Shaping a nanobody against a MoaD/ThiS family protein

A lone tryptophan sits on a strand of the target, a MoaD/ThiS family protein from Desulfuromonadales, with a lysine-rich loop and a partly hydrophobic helix nearby. All structures and binding outcomes here are computed, and none has been checked by experiment.

Target sequence: MRVNVRCFGTLEKFQKGTKPWEMPLGATVNEITQIMGVKPDEVKIAFVNHREVPLNTLLHEGDEVGLSPKTGGM

Starting nanobody: QVQLQESGGGVVGPGGSLRLACAFSGRSFSDDNVAWFRQTPGEERDFVAAITWDDGSTSYGDFVEGRFTITRDNAKNTVNLQMNFLKPEDTADYYCAALGEEGEDTFKVYWGQGTQVTVSS

Structure prediction before any mutation:
């Protein structure tokens, strides 16, 4: 399963590039943040396909994942 | 070809220490972030610690409370988790994961097999 990950605001320092991530089926948004080394309190808003979602949201093929620190004005 | 392998798990008493190691074979770490997770039966996986490749920044789960230290040894191509002042609630399977490049067009998450840590009195 491949998903696209984009980091905004102060989370941009965790962005390694724009290539998609290959993840196992059943992976969640939260697993992305943890593997990136983002602290739990730094991600305030997560998006999948331009909709705000909980961090435990399941990912699907081709999903566009956005991660934002709410306090950064994103 | 590319494999992560955890080691260093075992049984210790409360207040004891263990050092876990995560070894990456088949390739050098390059832009790879590494994270440790733990899981107990019937529970969701908990985040323990992560270290970033670029500046070596570290992060820890709240339950760590300064007791664990994640470090990277580039010469040995390993990532270590030093665990001090262990409590019974630290009992779990500990997994390492690495985010790395696969080919020219994707990032891939590599997972280890897990190593059991048991803290019992």
């Amino acid at each position: 399963m491949r998903v696209n990950v984009r980091c905004f605001g102060t989370l941009e320092k965790f962005q390694k590039g724009t290539k998609p991530w290959e993840m196992p089926l059943g992976a969640t948004v939260n697993e992305i943040t943890q593997i990136m080394g983002v602290k739990p309190d730094e991600v305030k808003i997560a998006f999948v396909n331009h909709r705000e979602v909980p961090l435990n949201t399941l990912l699907h093929e081709g999903d566009e994942v956005g991660l934002s620190p709410k306090t950064g004005g994103m | 070809q590319v494999q992560l392998q955890e080691s260093g798990g075992g049984v210790v008493g409360p207040g004891g220490s263990l050092r876990l190691a995560c070894a990456f074979s088949g390739r050098s770490f390059s832009d790879d972030n590494v994270a440790w997770f733990r899981q107990t039966p019937g529970e969701e996986r908990d985040f323990v610690a992560a270290i970033t490749w670029d500046d070596g920044s570290t992060s820890y789960g709240d339950f760590v409370e300064g007791r664990f230290t994640i470090t990277r040894d580039n010469a040995k191509n390993t990532v270590n988790l030093q665990m001090n002042f262990l409590k019974p609630e630290d009992t779990a399977d500990y997994y390492c994961a690495a985010l790395g490049e696969e080919g020219e067009d994707t990032f891939k998450v590599y997972w280890g097999q897990g190593t059991q840590v048991t803290v019992s009195s």

The nanobody's third binding loop, CDR3, lies along that strand, with Leu99 and Phe107 against target Trp21. Framework residues Phe37, Arg45 and Phe47 meet the helix. Each round alters the incumbent, the best design so far, and is compared with it. Changes are always in the binder.

Round 1 tries Asp31Glu, Asp54Trp and Lys108Tyr, and with them affinity is predicted to stay put. Position 31 keeps its backbone hydrogen bond to target Lys16. Trp54 in CDR2 now rests on target Lys13 and Phe14, and Tyr108 in CDR3 on target Glu22, where the old residues made only glancing contact. The added aromatic surface brings no net benefit, so the starting design stays.

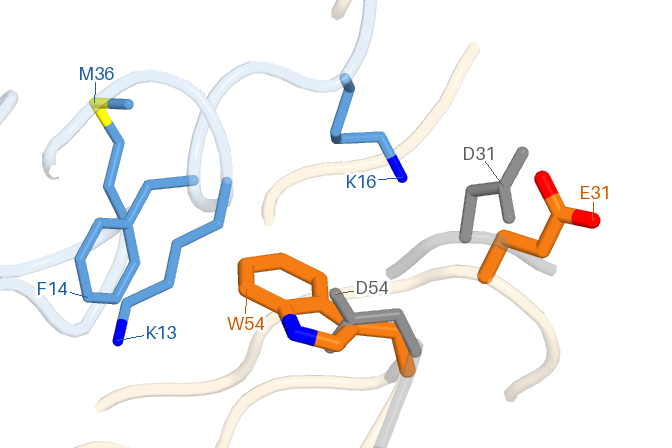
Asp54Trp and Asp31Glu, with old side chains gray and new ones orange, beside target Lys13, Phe14 and Lys16 in blue. Only one of the repeated predictions is pictured each time, with dashes for its possible hydrogen bonds; only those that persist from model to model count as bonds in the text.

Round 2 makes Ser59Thr in CDR2, and the predicted outcome is a gain of affinity. Serine only brushes target Gly37 and Lys39, whereas threonine settles against Lys39. Its extra methyl group plausibly suits the hydrocarbon stem of the lysine. Although binder Leu99 loses contact with target Lys16, this variant becomes the incumbent.

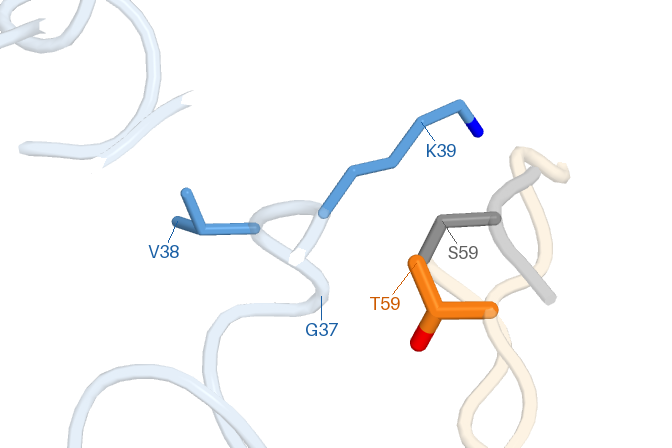
Ser59Thr beside target Gly37, Val38 and Lys39.

Round 3 combines Asp31His, Asp32Gln and Val109Ala in a variant expected to associate less readily than the incumbent. In CDR1, Asp31 bonds to target Lys16 and Asp32 grazes it, while Val109 in CDR3 nestles among target Trp21, Met23 and Ile35. Alanine may underfill that hydrophobic patch, but the variant cannot be placed reliably, leaving the cause open.

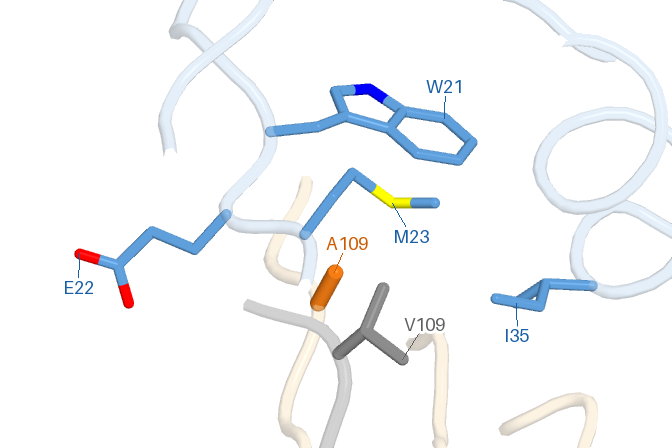
Val109Ala among target Trp21, Glu22, Met23 and Ile35.

Round 4 sets Asn33Leu, Ala35Phe and Val109Thr against the incumbent, and modelled binding is judged far worse. Leucine cannot replace the hydrogen bonds from Asn33 in CDR1 to the backbone of target Ile35 and Met36. Phenylalanine may crowd target Ile35 where alanine fits, and threonine brings a hydroxyl to valine's nonpolar surroundings. These remain inferences, since no dependable complex emerges.

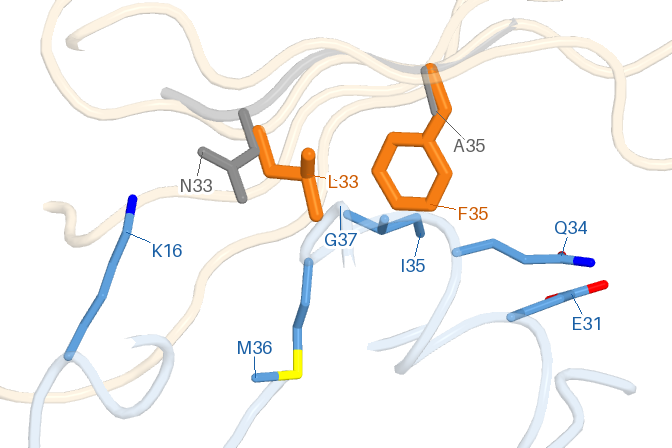
Asn33Leu and Ala35Phe, laid onto the earlier design's pose, near target Gln34, Ile35 and Met36.

Round 5 brings Thr106Leu to CDR3, after which affinity is expected to hold steady. Threonine leans on target Arg2, and the longer leucine also reaches Pro20 and Glu22. Meanwhile binder Val109 loses touch with target Trp21, which may offset the wider coverage. The change is not kept.

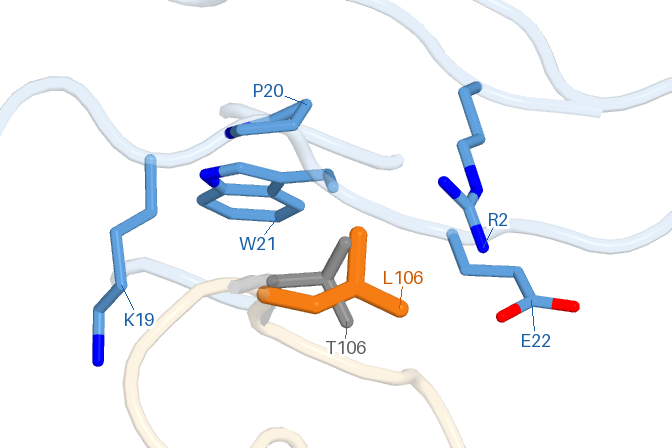
Thr106Leu beside target Arg2, Pro20 and Glu22.

Round 6 makes Thr106Ile, Phe107Asp and Val109Gly, for a predicted loss of affinity. Ile106 adds contact with target Pro20 and Glu22. Asp107 forms a salt bridge with target Lys19 and still meets Trp21, but gives up the ring's contacts with Lys16 and Gly17. Gly109 retains its backbone bond to target Glu22 while vacating the hydrophobic patch. The lost packing probably outweighs the new charge pair.

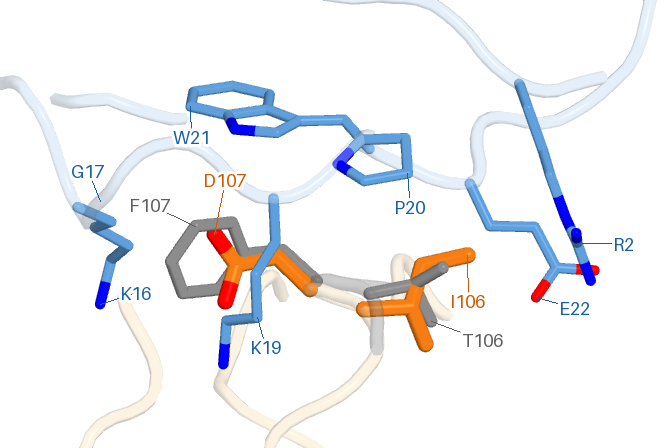
Phe107Asp and Thr106Ile near target Arg2, Lys16, Lys19 and Trp21.

Round 7 introduces Asp32Glu, Ala35Phe and Leu99Met, and the variant is predicted to associate far less readily. The original residues respectively skim target Lys16, rest on Ile35 and lie against Trp21, but the new arrangement is too uncertain to read. Ala35Phe also figures in the large loss of round 4, which suggests limited room beside the helix, though neither round isolates it.

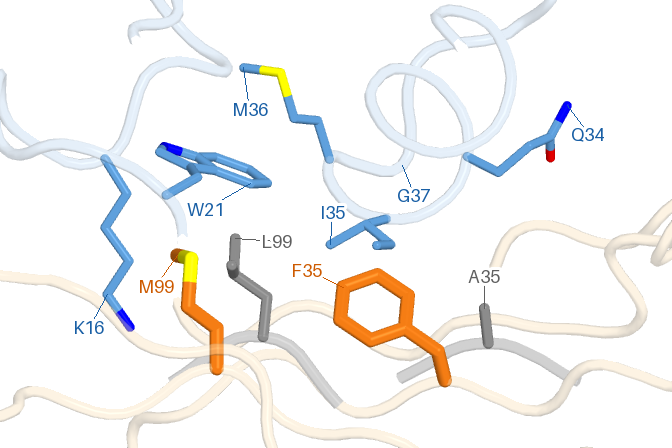
Leu99Met and Ala35Phe near target Lys16, Trp21 and Ile35.

Round 8 weighs Asp105Tyr, Thr106Leu and Phe107Leu against the incumbent, and computed binding is judged better. Tyr105, like the aspartate, hardly meets the target, while Leu106 extends from target Arg2 to Pro20. Leu107 gives up target Gly17 and Lys19 but still lies against Lys16 and Trp21, its backbone bonded to Pro20 and Glu22. Elsewhere, binder Thr59 gains a hydrogen bond to the backbone of target Gly37. Thr106Leu alone is neutral in round 5, so the gain presumably needs at least one of its partners. All three changes are carried forward.

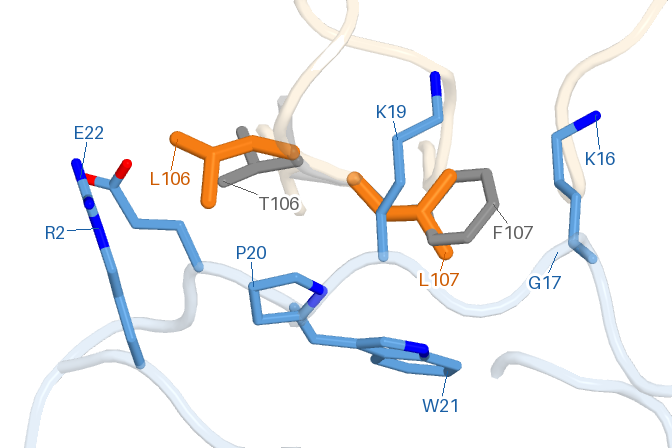
Phe107Leu and Thr106Leu near target Arg2, Lys16, Pro20 and Trp21.

Round 9 tries Glu104Pro in CDR3, and with it predicted affinity stays about level. Both residues merely graze target Lys19, so the glutamate's charge seems to contribute little, and proline's stiffer backbone offers no evident advantage here. The incumbent stands.

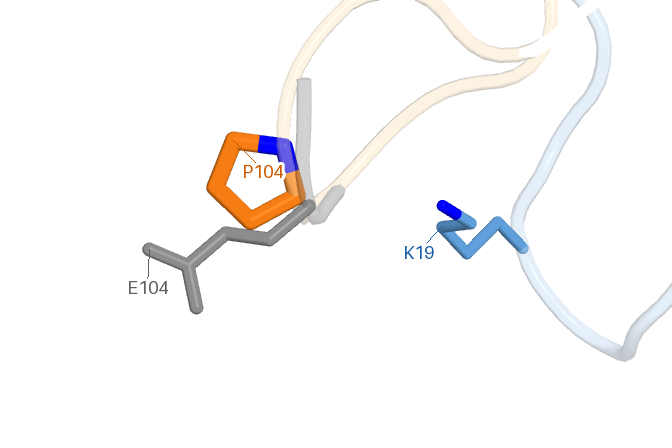
Glu104Pro beside target Lys19.

Round 10 makes Trp53Lys, Thr59Ser and Glu104Pro, and the predicted outcome is weaker binding. Trp53 in CDR2 lies against target Lys16, which the like-charged replacement scarcely reaches, and binder Asp31 loses its bond to that same residue. Ser59 surrenders the bond to target Gly37 and the packing against Lys39. Because Glu104Pro alone is neutral, the CDR2 changes are the likelier cause.

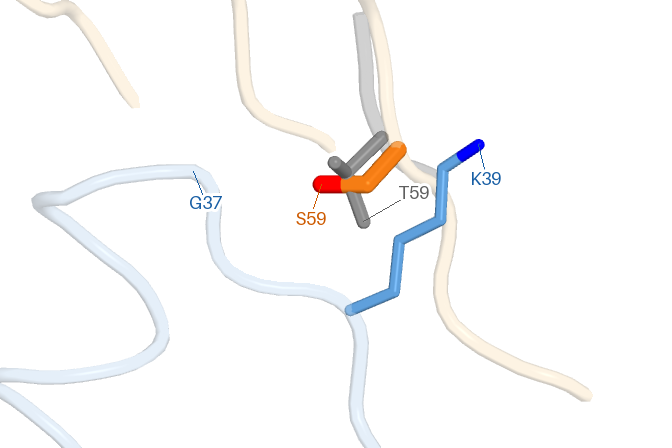
Thr59Ser beside target Gly37 and Lys39.

Round 11 combines Leu99Val, Leu106Phe and Leu107Val in a variant expected to associate much less readily. Val99 preserves the contacts with target Trp21 and Ile35. Phe106 keeps target Arg2 but loses Pro20, and Val107 keeps target Trp21 but loses Lys16. Binder Trp53 also leaves that lysine, and Asn33 drops its bond to target Ile35, suggesting that the disturbance spreads beyond CDR3.

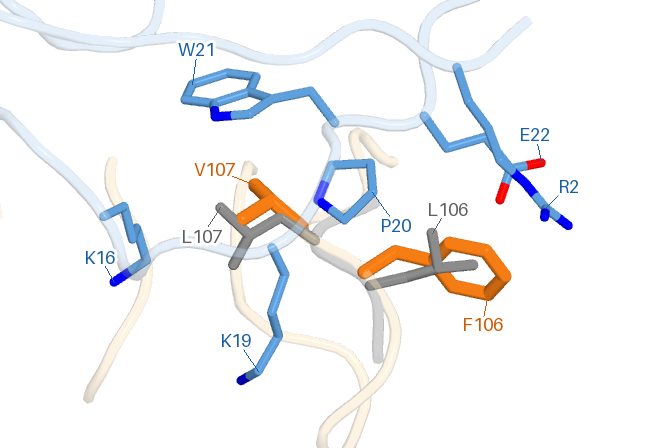
Leu107Val and Leu106Phe near target Arg2, Lys16, Pro20 and Trp21.

Round 12 compares Glu101Gln, Gly103Ser and Tyr105Asp with the incumbent, and modelled binding is judged roughly equivalent. Gln101 turns the salt bridge with target Lys19 into a hydrogen bond, positions 103 and 105 stay at the fringe, and binder Thr59 loses its bond to target Gly37. A neutral polar partner for the lysine appears tolerable in this combination. Nothing is adopted.

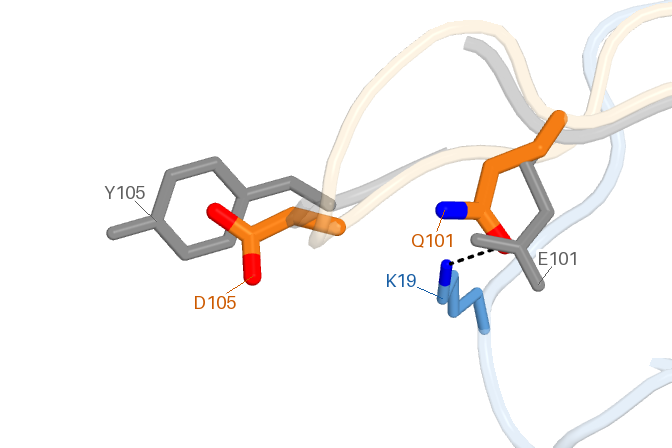
Glu101Gln and Tyr105Asp beside target Lys19.

Round 13 applies Leu107Val alone, and affinity is predicted to fall sharply. The backbone bonds and the contact with target Trp21 survive, but neither position 107 nor binder Trp53 now presses on target Lys16. Binder Phe37 also loses target Ile35, and Thr59 its bond to target Gly37. Valine, shorter and branched next to the backbone, probably cannot span tryptophan and lysine as leucine and phenylalanine do. This change could by itself account for round 11.

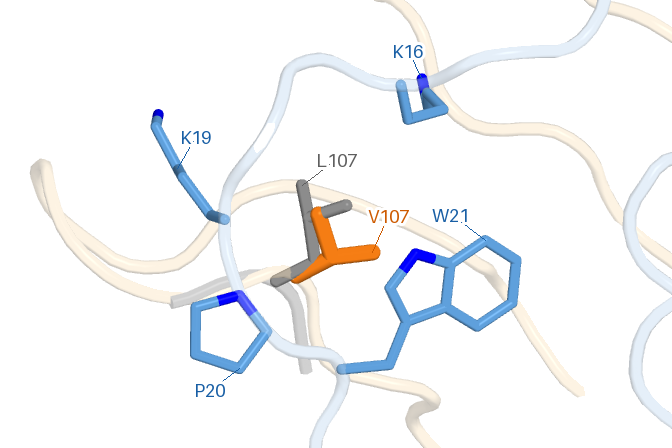
Leu107Val near target Lys16, Lys19, Pro20 and Trp21.

Round 14 makes Asn33Thr, Thr59Val and Val109Ser, with a loss of affinity as the predicted outcome. Thr33 touches target Met36 without asparagine's hydrogen bonds. Val59 still rests on target Lys39 but has no hydroxyl to offer Gly37. Ser109 adds a bond to the backbone of target Glu22 yet abandons Trp21, Met23 and Ile35. Any of these mismatches could contribute.

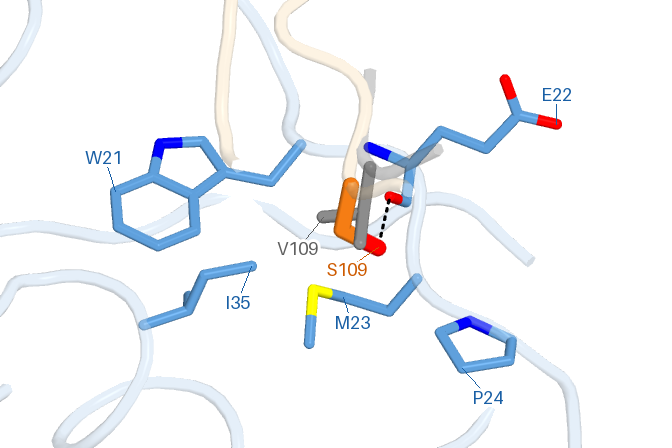
Val109Ser among target Trp21, Glu22, Met23 and Ile35.

Round 15 introduces Thr59Ser, Tyr105Asp and Leu106Ile, and the variant is predicted to associate less readily. Ile106 adds target Glu22 to its contacts, and position 105 remains peripheral. Ser59 again loses the hold on target Gly37 and Lys39, and binder Trp53 parts from target Lys16. Given round 2, the return to serine is a reasonable suspect.

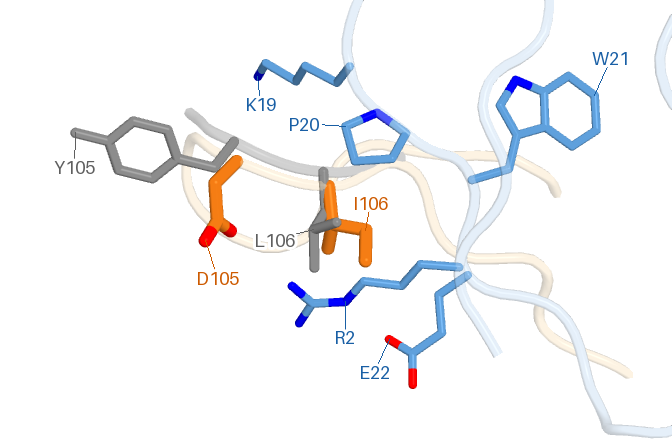
Leu106Ile and Tyr105Asp near target Arg2, Lys19, Pro20 and Glu22.

Round 16 sets Glu101Asp, Gly103Ser and Glu104Pro against the incumbent, and computed binding is judged better. The shorter Asp101 keeps the salt bridge to target Lys19, and Ser103 makes a backbone hydrogen bond to this lysine, which glycine only brushes. Pro104 stays marginal, while binder Leu106 gains target Glu22 and Leu107 gains target Lys19. Aspartate and proline may together draw the loop into a closer fit. Gly103Ser and Glu104Pro each appear in neutral rounds, so the credit goes to the combination, which enters the incumbent.

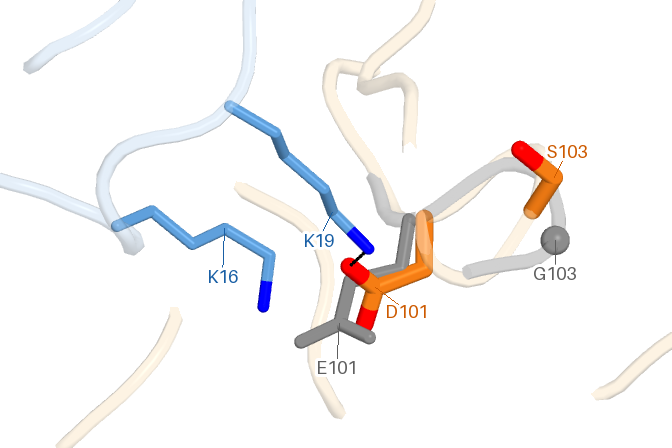
Glu101Asp and Gly103Ser beside target Lys16 and Lys19.

Round 17 tries Asp31Asn, Trp53Gly and Gly56Asp, and with them affinity is expected to decrease. Asn31 loses the backbone bond to target Lys16, Gly53 removes the ring that lies against it, and position 56 has no lasting contact either way. Binder Asn33 and Asp54 pick up a hydrogen bond and a salt bridge to the lysine, but these apparently fail to compensate, and Thr59 loses its bond to target Gly37. The incumbent remains.

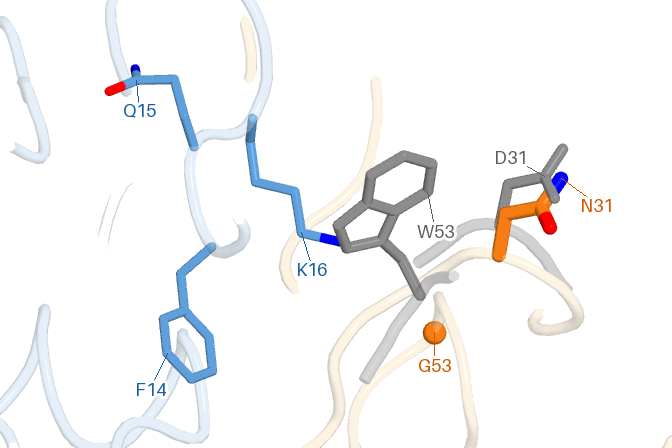
Trp53Gly and Asp31Asn near target Phe14, Gln15 and Lys16.

The best design overall comes from round 16 and carries Ser59Thr, Glu101Asp, Gly103Ser, Glu104Pro, Asp105Tyr, Thr106Leu and Phe107Leu. It is predicted to bind far better than the start, with moderate confidence in the modelled interface.

Final sequence: QVQLQESGGGVVGPGGSLRLACAFSGRSFSDDNVAWFRQTPGEERDFVAAITWDDGSTTYGDFVEGRFTITRDNAKNTVNLQMNFLKPEDTADYYCAALGDESPYLLKVYWGQGTQVTVSS

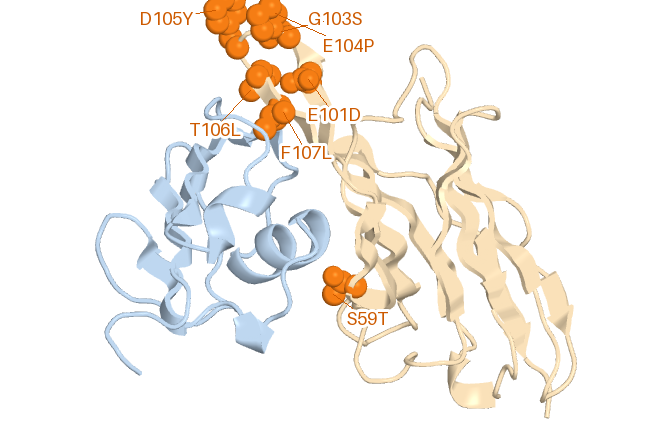
The whole final complex, with the target pale blue, the binder pale orange and the side chains that differ from the start as orange spheres.

For this target, the predictions favor a CDR3 that pairs its backbone with target Pro20 and Glu22 and surrounds Trp21 with nonpolar side chains at binder positions 99, 107 and 109. Position 107 needs enough length to reach target Lys16 as well, which leucine provides, and valine at 109 suits the patch completed by target Met23 and Ile35. Around this core, they favor Trp53 against target Lys16, Thr59 against target Gly37 and Lys39, and Asn33 bonding to the end of the helix, alongside the unchanged framework contacts. Target Lys19 is best served by binder Asp101, Ser103 and Pro104 together.

The predictions argue most directly against valine at 107 and serine at 59. On evidence from combined changes, they also discourage a bulky residue at binder position 35, a tiny or polar one at 109, and removal of the ring at 53. Extra contacts at the rim bring little by themselves, and new polar bonds do not appear to repay the loss of close packing around target Trp21 and Lys16.